# Nanobody variants against a bacterial CYTH domain protein

Target CYTH domain protein: MSNPAPVIIPRWEYRVFGEGFGEAEARILSHGEAKARSSAETYIVSSASPNNTKIRDGLMDIKKLENVNADTLEQWNPVLKAGFPLTPEVLAQVAAAWGIVLPALSRDGYSFDEFRVEIAGVHPQLRAIAVGKERFGLTVDGCIVELANLTFDGTPIRTAAVEHEDPALVIATVRKLGLDAYPNTNYIKALKRFAGIPAA

Starting nanobody, numbered sequentially: EVQLVESGGGLVQPGGSLTLSCAASGSTFVAIFMAWYRQAPGKKRELVAGIFVGGITYYMDSVKGRFTISRDNAKNSVYLQMNSLRAEDTAVYYCAAEFDIQDGDLYWGQGTLVTVSS

Predicted starting complex, target first:
Amino acid sequence: MSNPAPVIIPRWEYRVFGEGFGEAEARILSHGEAKARSSAETYIVSSASPNNTKIRDGLMDIKKLENVNADTLEQWNPVLKAGFPLTPEVLAQVAAAWGIVLPALSRDGYSFDEFRVEIAGVHPQLRAIAVGKERFGLTVDGCIVELANLTFDGTPIRTAAVEHEDPALVIATVRKLGLDAYPNTNYIKALKRFAGIPAA
Amino acid sequence: EVQLVESGGGLVQPGGSLTLSCAASGSTFVAIFMAWYRQAPGKKRELVAGIFVGGITYYMDSVKGRFTISRDNAKNSVYLQMNSLRAEDTAVYYCAAEFDIQDGDLYWGQGTLVTVSS
Repeated sequence: MSNPAPVIIPRWEYRVFGEGFGEAEARILSHGEAKARSSAETYIVSSASPNNTKIRDGLMDIKKLENVNADTLEQWNPVLKAGFPLTPEVLAQVAAAWGIVLPALSRDGYSFDEFRVEIAGVHPQLRAIAVGKERFGLTVDGCIVELANLTFDGTPIRTAAVEHEDPALVIATVRKLGLDAYPNTNYIKALKRFAGIPAA
Repeated sequence: EVQLVESGGGLVQPGGSLTLSCAASGSTFVAIFMAWYRQAPGKKRELVAGIFVGGITYYMDSVKGRFTISRDNAKNSVYLQMNSLRAEDTAVYYCAAEFDIQDGDLYWGQGTLVTVSS
């Protein structure tokens, strides 16, 4: 039995990855000073799913890609936040989000280390990738805008993003900043490309 | 600047009830996720209950059926109704909120102490 369908949250995003974004970076930063915020995270990618799974500060987050519109904007829906240890019930929801079948579960709860070694580390369709982040967040025309320095398993890469509930405002802000010169993508596509994993 | 302000903690007897409240200010966005965490002395902070802006909830196993999380999106507020309190529920309870869909940090309140003791 699946959980009831969640209410769709209309958060739309444009996100780019690369070595740098030229004048778009200067335009973002011209909108104010942003304090760098750092984190160390683990992403779990599944060859069978486009869903976004990350682990930070002992919490697992899963976001589902709900829609893509004519401007290529992506609508994301947060569908799970759970703390370790993870129960078999939570892991069943996680496996459904990854589009996989888990091995037989032998524990009543999985610590992060037990999960990493016994589940994520052994399933052929899963890959865990360490993501370091140094993020600079700003508001531009009411949108959440981010510029960030990342590492994927230590390899540097940069990202920029625009997010809002109104997709018309997102695309207008993307164009104002010049981010439309770069293809819209997402964390999971970028991580799969990094890891040599075909898109689902 | 996002600020979270908790209220409602206190001393209560086993089997009693408390309601915790938290309001977020300083953001034009409704929080994507709001939650209550707790930290008992010598233990790690743990997620007690969480609620997405769309209403989907999560509860840790030990509080299911006893605690109810709810939110008021218009006020950017979250509430925790705690019933049938036990001594093991004694902790500092922290409100948390997340505003960005992909890369949001959790913003934290100052904490409010709940003591369950006869």

All structures and binding effects here were computed rather than measured, so experiments might disagree.

## F52M and V53F

The CDR2 replacements F52M and V53F scored about level with the starting design, which remained the baseline. M52 kept target P78 and K81 but lost V79 and L80, while F53 exchanged target I9 for P6, V7 and I8. In the shifted pose, these gains and losses may have cancelled.

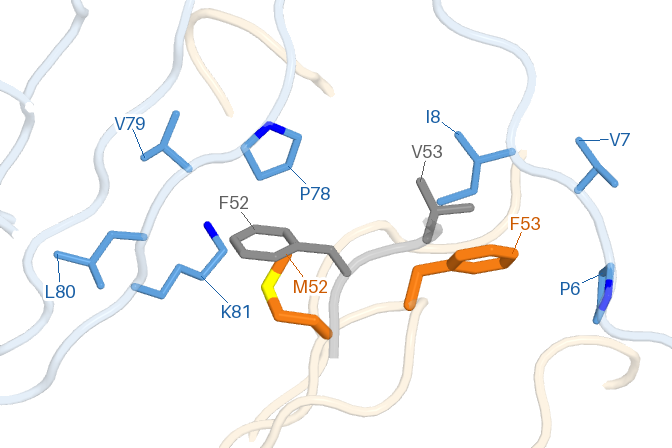
F52M and V53F with target P6–I8 and P78–K81, showing old side chains in gray, new ones in orange and target residues in blue. The close-ups each come from a single predicted structure, whose polar contacts are dashed; only those that persist from model to model count as bonds in the text.

## I32R and I101V

Combining I32R in CDR1 with I101V in CDR3 was expected to hurt. I32 had rested against target R11 and P78, whereas arginine only grazed I8 and P78. V101 reached target R11 but lost K63, W76, P78 and a backbone hydrogen bond to E163, suggesting a looser fit at both positions.

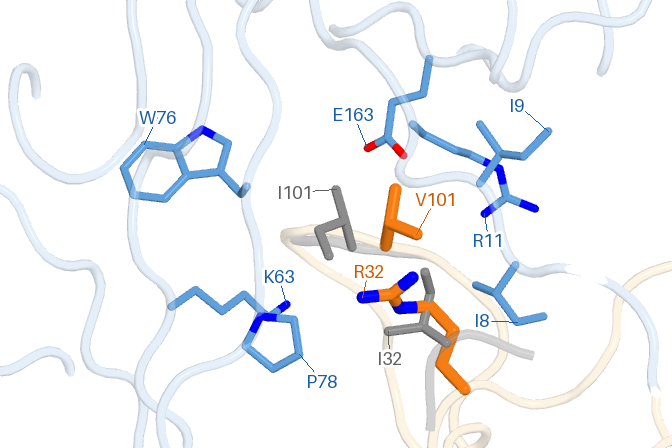
I32R and I101V with target R11, W76, P78 and E163.

## I32A, I101D and D105F

The mutant carrying I32A, I101D and D105F scored far below the baseline. The pose moved, A32 made no lasting contact, and D101 traded packing for a salt bridge to target R11. In CDR3, F105 could not keep aspartate's bridges to target R37, R56 and R135. Any of these losses could have contributed.

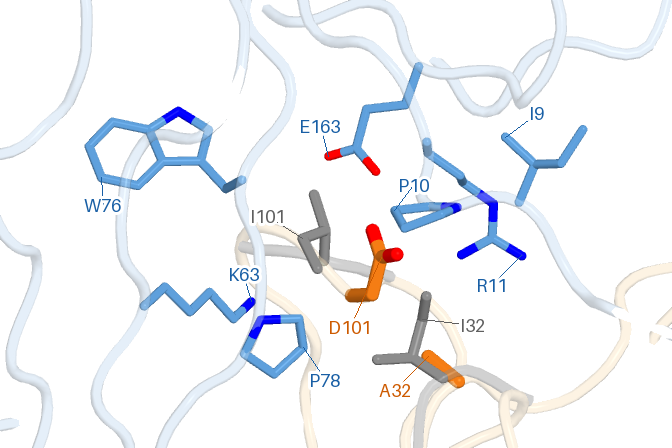
I32A and I101D with target R11, K63, W76 and P78.

## I32D and V53I

Together, I32D and V53I were expected to hurt badly. I53 merely moved from target I9 to I8, while D32 gave up packing against target R11 and P78. Putting a charge in place of that hydrophobic side chain was the likelier cause, though it was not tested alone.

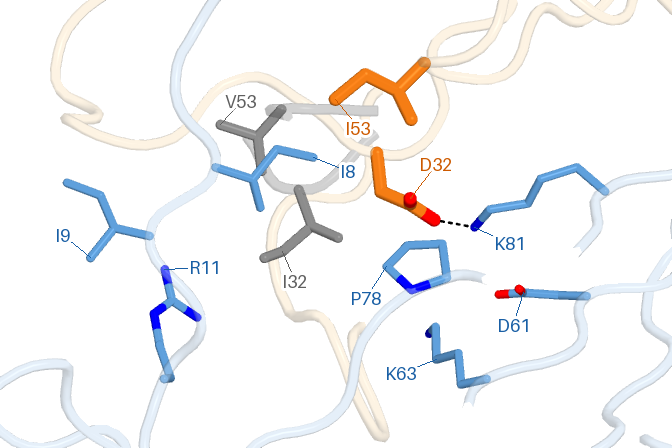
I32D and V53I with target I8, I9, R11 and P78.

## I32V, G54D and D103S

I32V, G54D and D103S made little predicted difference and were not kept. V32 only brushed the target, and D54 in CDR2 settled against target V7. In CDR3, S103 lost aspartate's salt bridges to target R15 and K133, but also removed a negative charge near E41 and E146. Relief of that repulsion may have offset the loss.

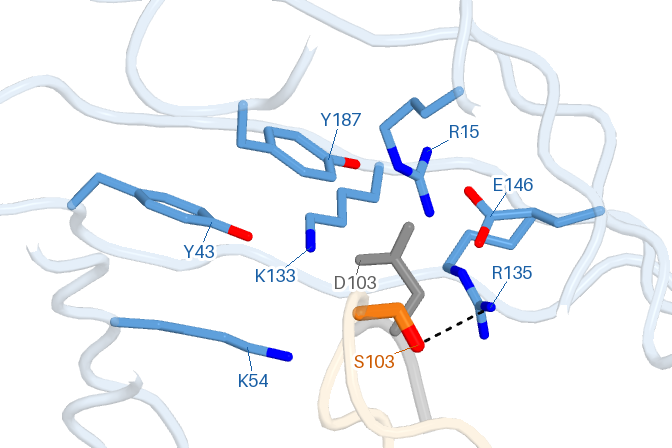
D103S with target R15, K54, K133 and E146.

## D103S and G104Y

Paired with neighboring G104Y, D103S scored below the baseline. Serine replaced aspartate's network with a hydrogen bond to target R135, and Y104 only preserved glycine's backbone bond to target R56. Since D103S had been tolerated in the previous mutant, tyrosine's bulk was a plausible burden.

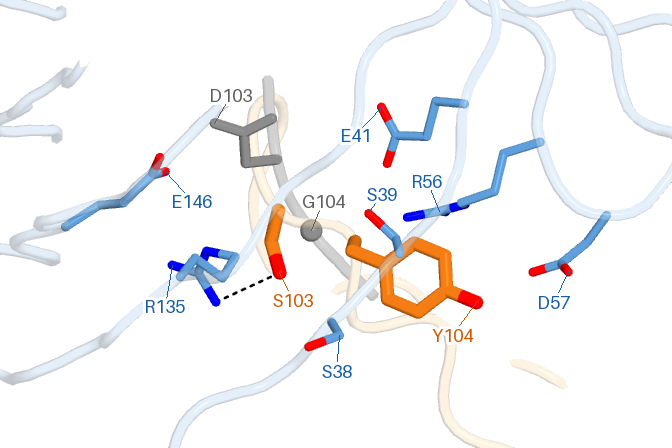
D103S and G104Y with target R56, R135 and E146.

## I56V, Y58R and D103E

The replacements I56V, Y58R and D103E were expected to hurt. In CDR2, V56 lost target P6, and R58 exchanged packing against target A82 for a hydrogen bond to the K81 backbone. E103 retained the bridges to target R15 and K133 and added K54, so reduced CDR2 packing seemed the readier explanation.

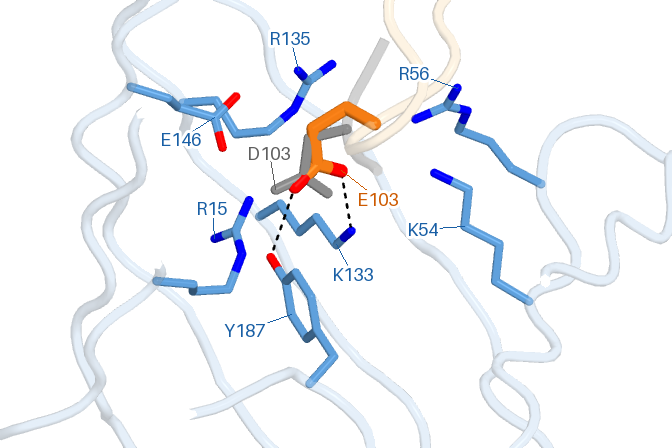
D103E with target R15, K54, K133 and Y187.

## F52L, I101T and Q102S

With F52L, I101T and Q102S, the mutant scored above the baseline and replaced it. L52 covered target P78 through K81, as phenylalanine had. T101 gave up some packing but added hydrogen bonds to target K63 and E163. S102 kept glutamine's bond to target E13 and exchanged N52 for R15. Small hydroxyl groups may have suited this charged patch.

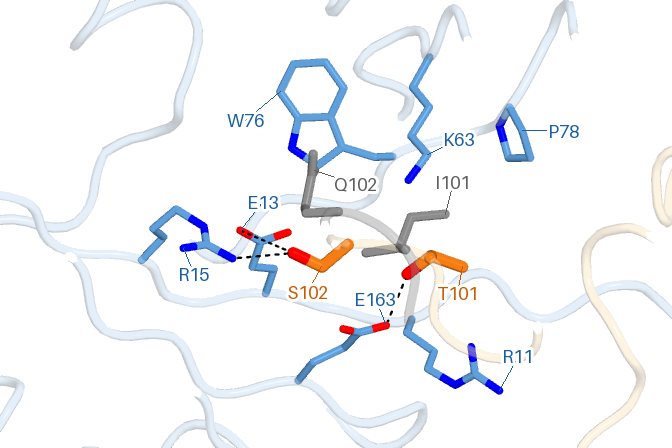
I101T and Q102S with target E13, R15, K63 and E163.

## Y58L and D100M

Adding Y58L and D100M was expected to help, and both were carried forward. As the pose shifted, L58 met target K81 instead of A82 and G83. In CDR3, D100 had touched target I144, while M100 also lay against E146 and E163. A longer, uncharged side chain plausibly fitted better beside these acids.

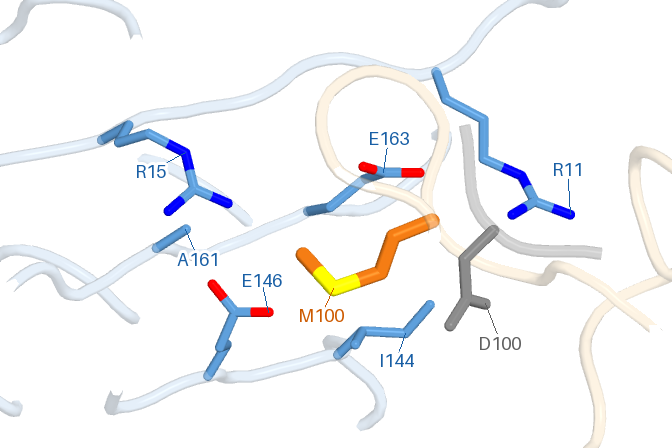
D100M with target I144, E146 and E163.

## L52D, L58R and T101S

The combination of L52D, L58R and T101S scored far below the new baseline. D52 lost leucine's packing against target P78 and K81, although R58 bonded to the K81 backbone. S101 lost target I9, R11 and E163, and binder F29 left its usual partners in an altered pose. Diminished nonpolar contact probably outweighed the new bond.

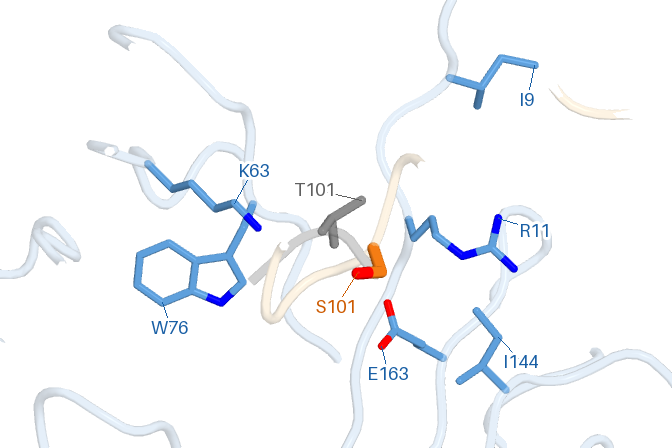
T101S with target I9, R11, K63 and E163.

## G54R, G104D and D105T

G54R, G104D and D105T were jointly expected to hurt. R54, like glycine, hardly met the target. T105 replaced aspartate's salt bridges to target R37 and R135 with hydrogen bonds, while D104 picked up a bridge to R37. Moving the charge one position apparently did not compensate.

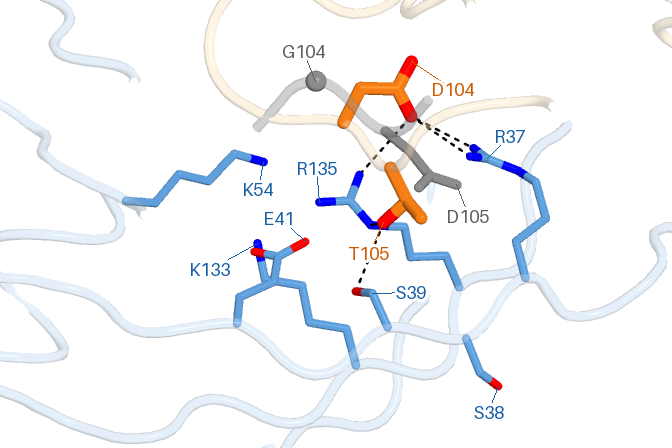
G104D and D105T with target R37, S39 and R135.

## M100R and D103W

The M100R and D103W mutant scored far below the baseline. R100 left methionine's site and sat near the like charge of target R11. W103 packed against target I144 through E146, abandoning salt bridges to K54, K133 and R135. The pose changed, perhaps because of both repulsion and bulk.

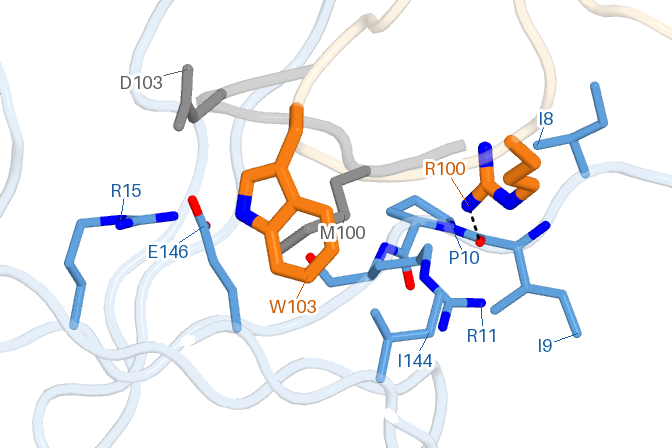
M100R and D103W with target R11, I144 and E146.

## V30A, L52Y and S102R

Introducing V30A, L52Y and S102R was expected to hurt greatly. In CDR1, A30 lost the backbone bond to target R11. Y52 kept leucine's contacts and added a bond to the target K81 backbone. R102 formed salt bridges with target E13, serine's former partner, and E74, but approached positive R15. Binder M100 and T101 also lost packing, hinting that arginine disturbed the loop.

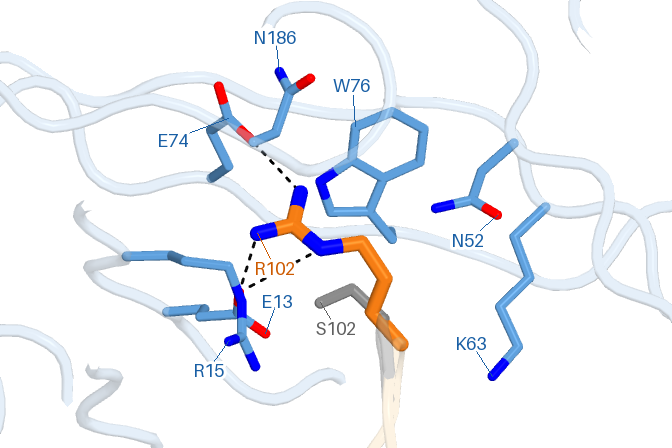
S102R with target E13, R15, E74 and W76.

## F33W, T101V and D105E

The mutant with F33W, T101V and D105E scored below the baseline. In CDR1, W33 touched target L59 and K81 just as phenylalanine had. V101 gained target W76 but lost I9 and the hydroxyl bond to E163. E105 lay against target R37 and R135 without aspartate's salt bridges, suggesting that length mattered as well as charge.

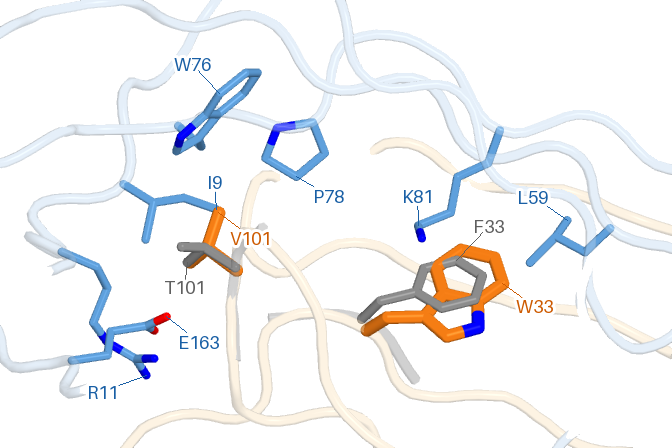
F33W and T101V with target L59, W76, K81 and E163.

## L58Y, T101I and Y107F

L58Y, T101I and Y107F together scored above the baseline and were kept. Y58 left target K81 and recovered A82 and G83, including the bond to the G83 backbone. I101 lost threonine's hydroxyl bond but kept its backbone bonds and added target W76. In CDR3, F107 still rested against target R37, without tyrosine's hydrogen bond. Better packing may have outweighed the lost bonds.

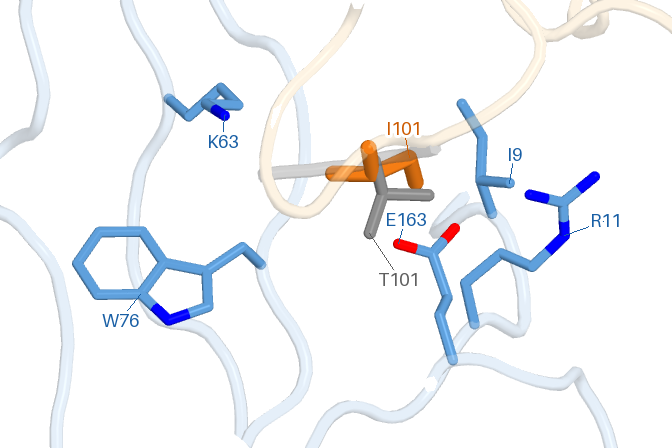
T101I with target I9, R11, W76 and E163.

## I101S, D103G and F107Y

The replacements I101S, D103G and F107Y were expected to hurt. In a shifted pose, S101 touched target I144 instead of I9, R11 and W76. G103 offered only backbone bonds where aspartate had made salt bridges, and Y107 scarcely reached target R37. The shortened side chains probably left CDR3 less well anchored.

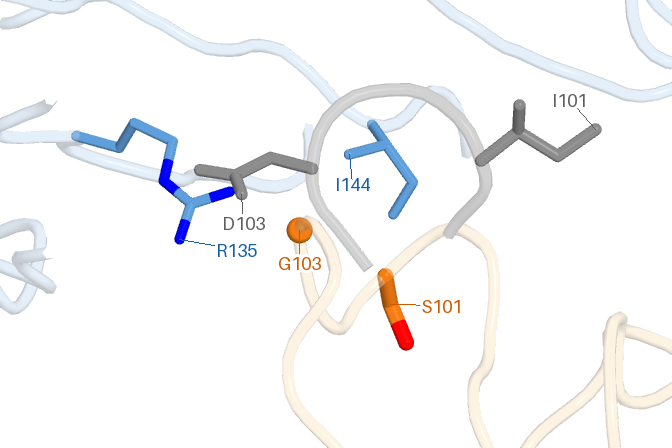
I101S and D103G with target R135 and I144, the old binder overlaid on the new pose.

## The final design and what the predictions favored

The best design carried F52L, D100M, Q102S and Y107F, with Y58 and I101 back at their starting identities. It scored far above the start, and its interface was modelled with confidence.

Final nanobody: EVQLVESGGGLVQPGGSLTLSCAASGSTFVAIFMAWYRQAPGKKRELVAGILVGGITYYMDSVKGRFTISRDNAKNSVYLQMNSLRAEDTAVYYCAAEFMISDGDLFWGQGTLVTVSS

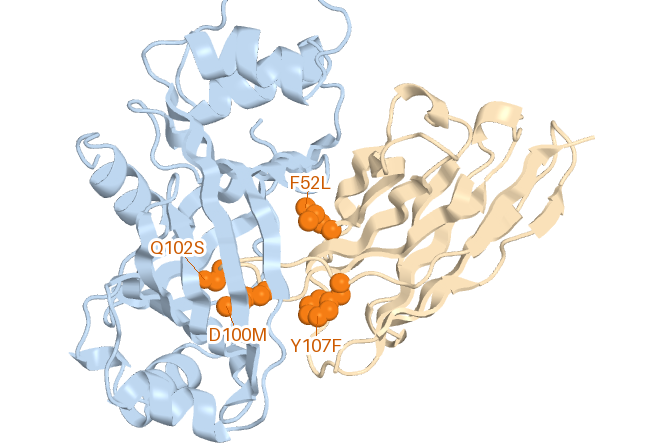
The final complex, with the target pale blue, the binder pale orange and side chains that differ from the start as orange spheres.

Because replacements came in groups, preferences at single positions remained inferences. CDR3 carried much of the interface. There the predictions favored uncharged M100 against target I144, E146 and E163, isoleucine or threonine at binder position 101 near target I9 and R11, and small, polar S102 beside target E13 and R15. They also favored glycine at binder position 104 and short, acidic D105 among target R37, R56 and R135. Binder D103 bridged to target K54, K133 and R135, although serine was tolerated in one combination.

Elsewhere, the predictions favored hydrophobic packing: binder F29 and I32 around target R11, L52 against target P78 and K81, and Y58 beside target A82 and G83, though leucine also served at 58. They disfavored combinations that put a charge at binder positions 32 or 52, arginine at 58, 100 or 102, valine, serine or aspartate at 101, or large aromatic rings at 103 through 105.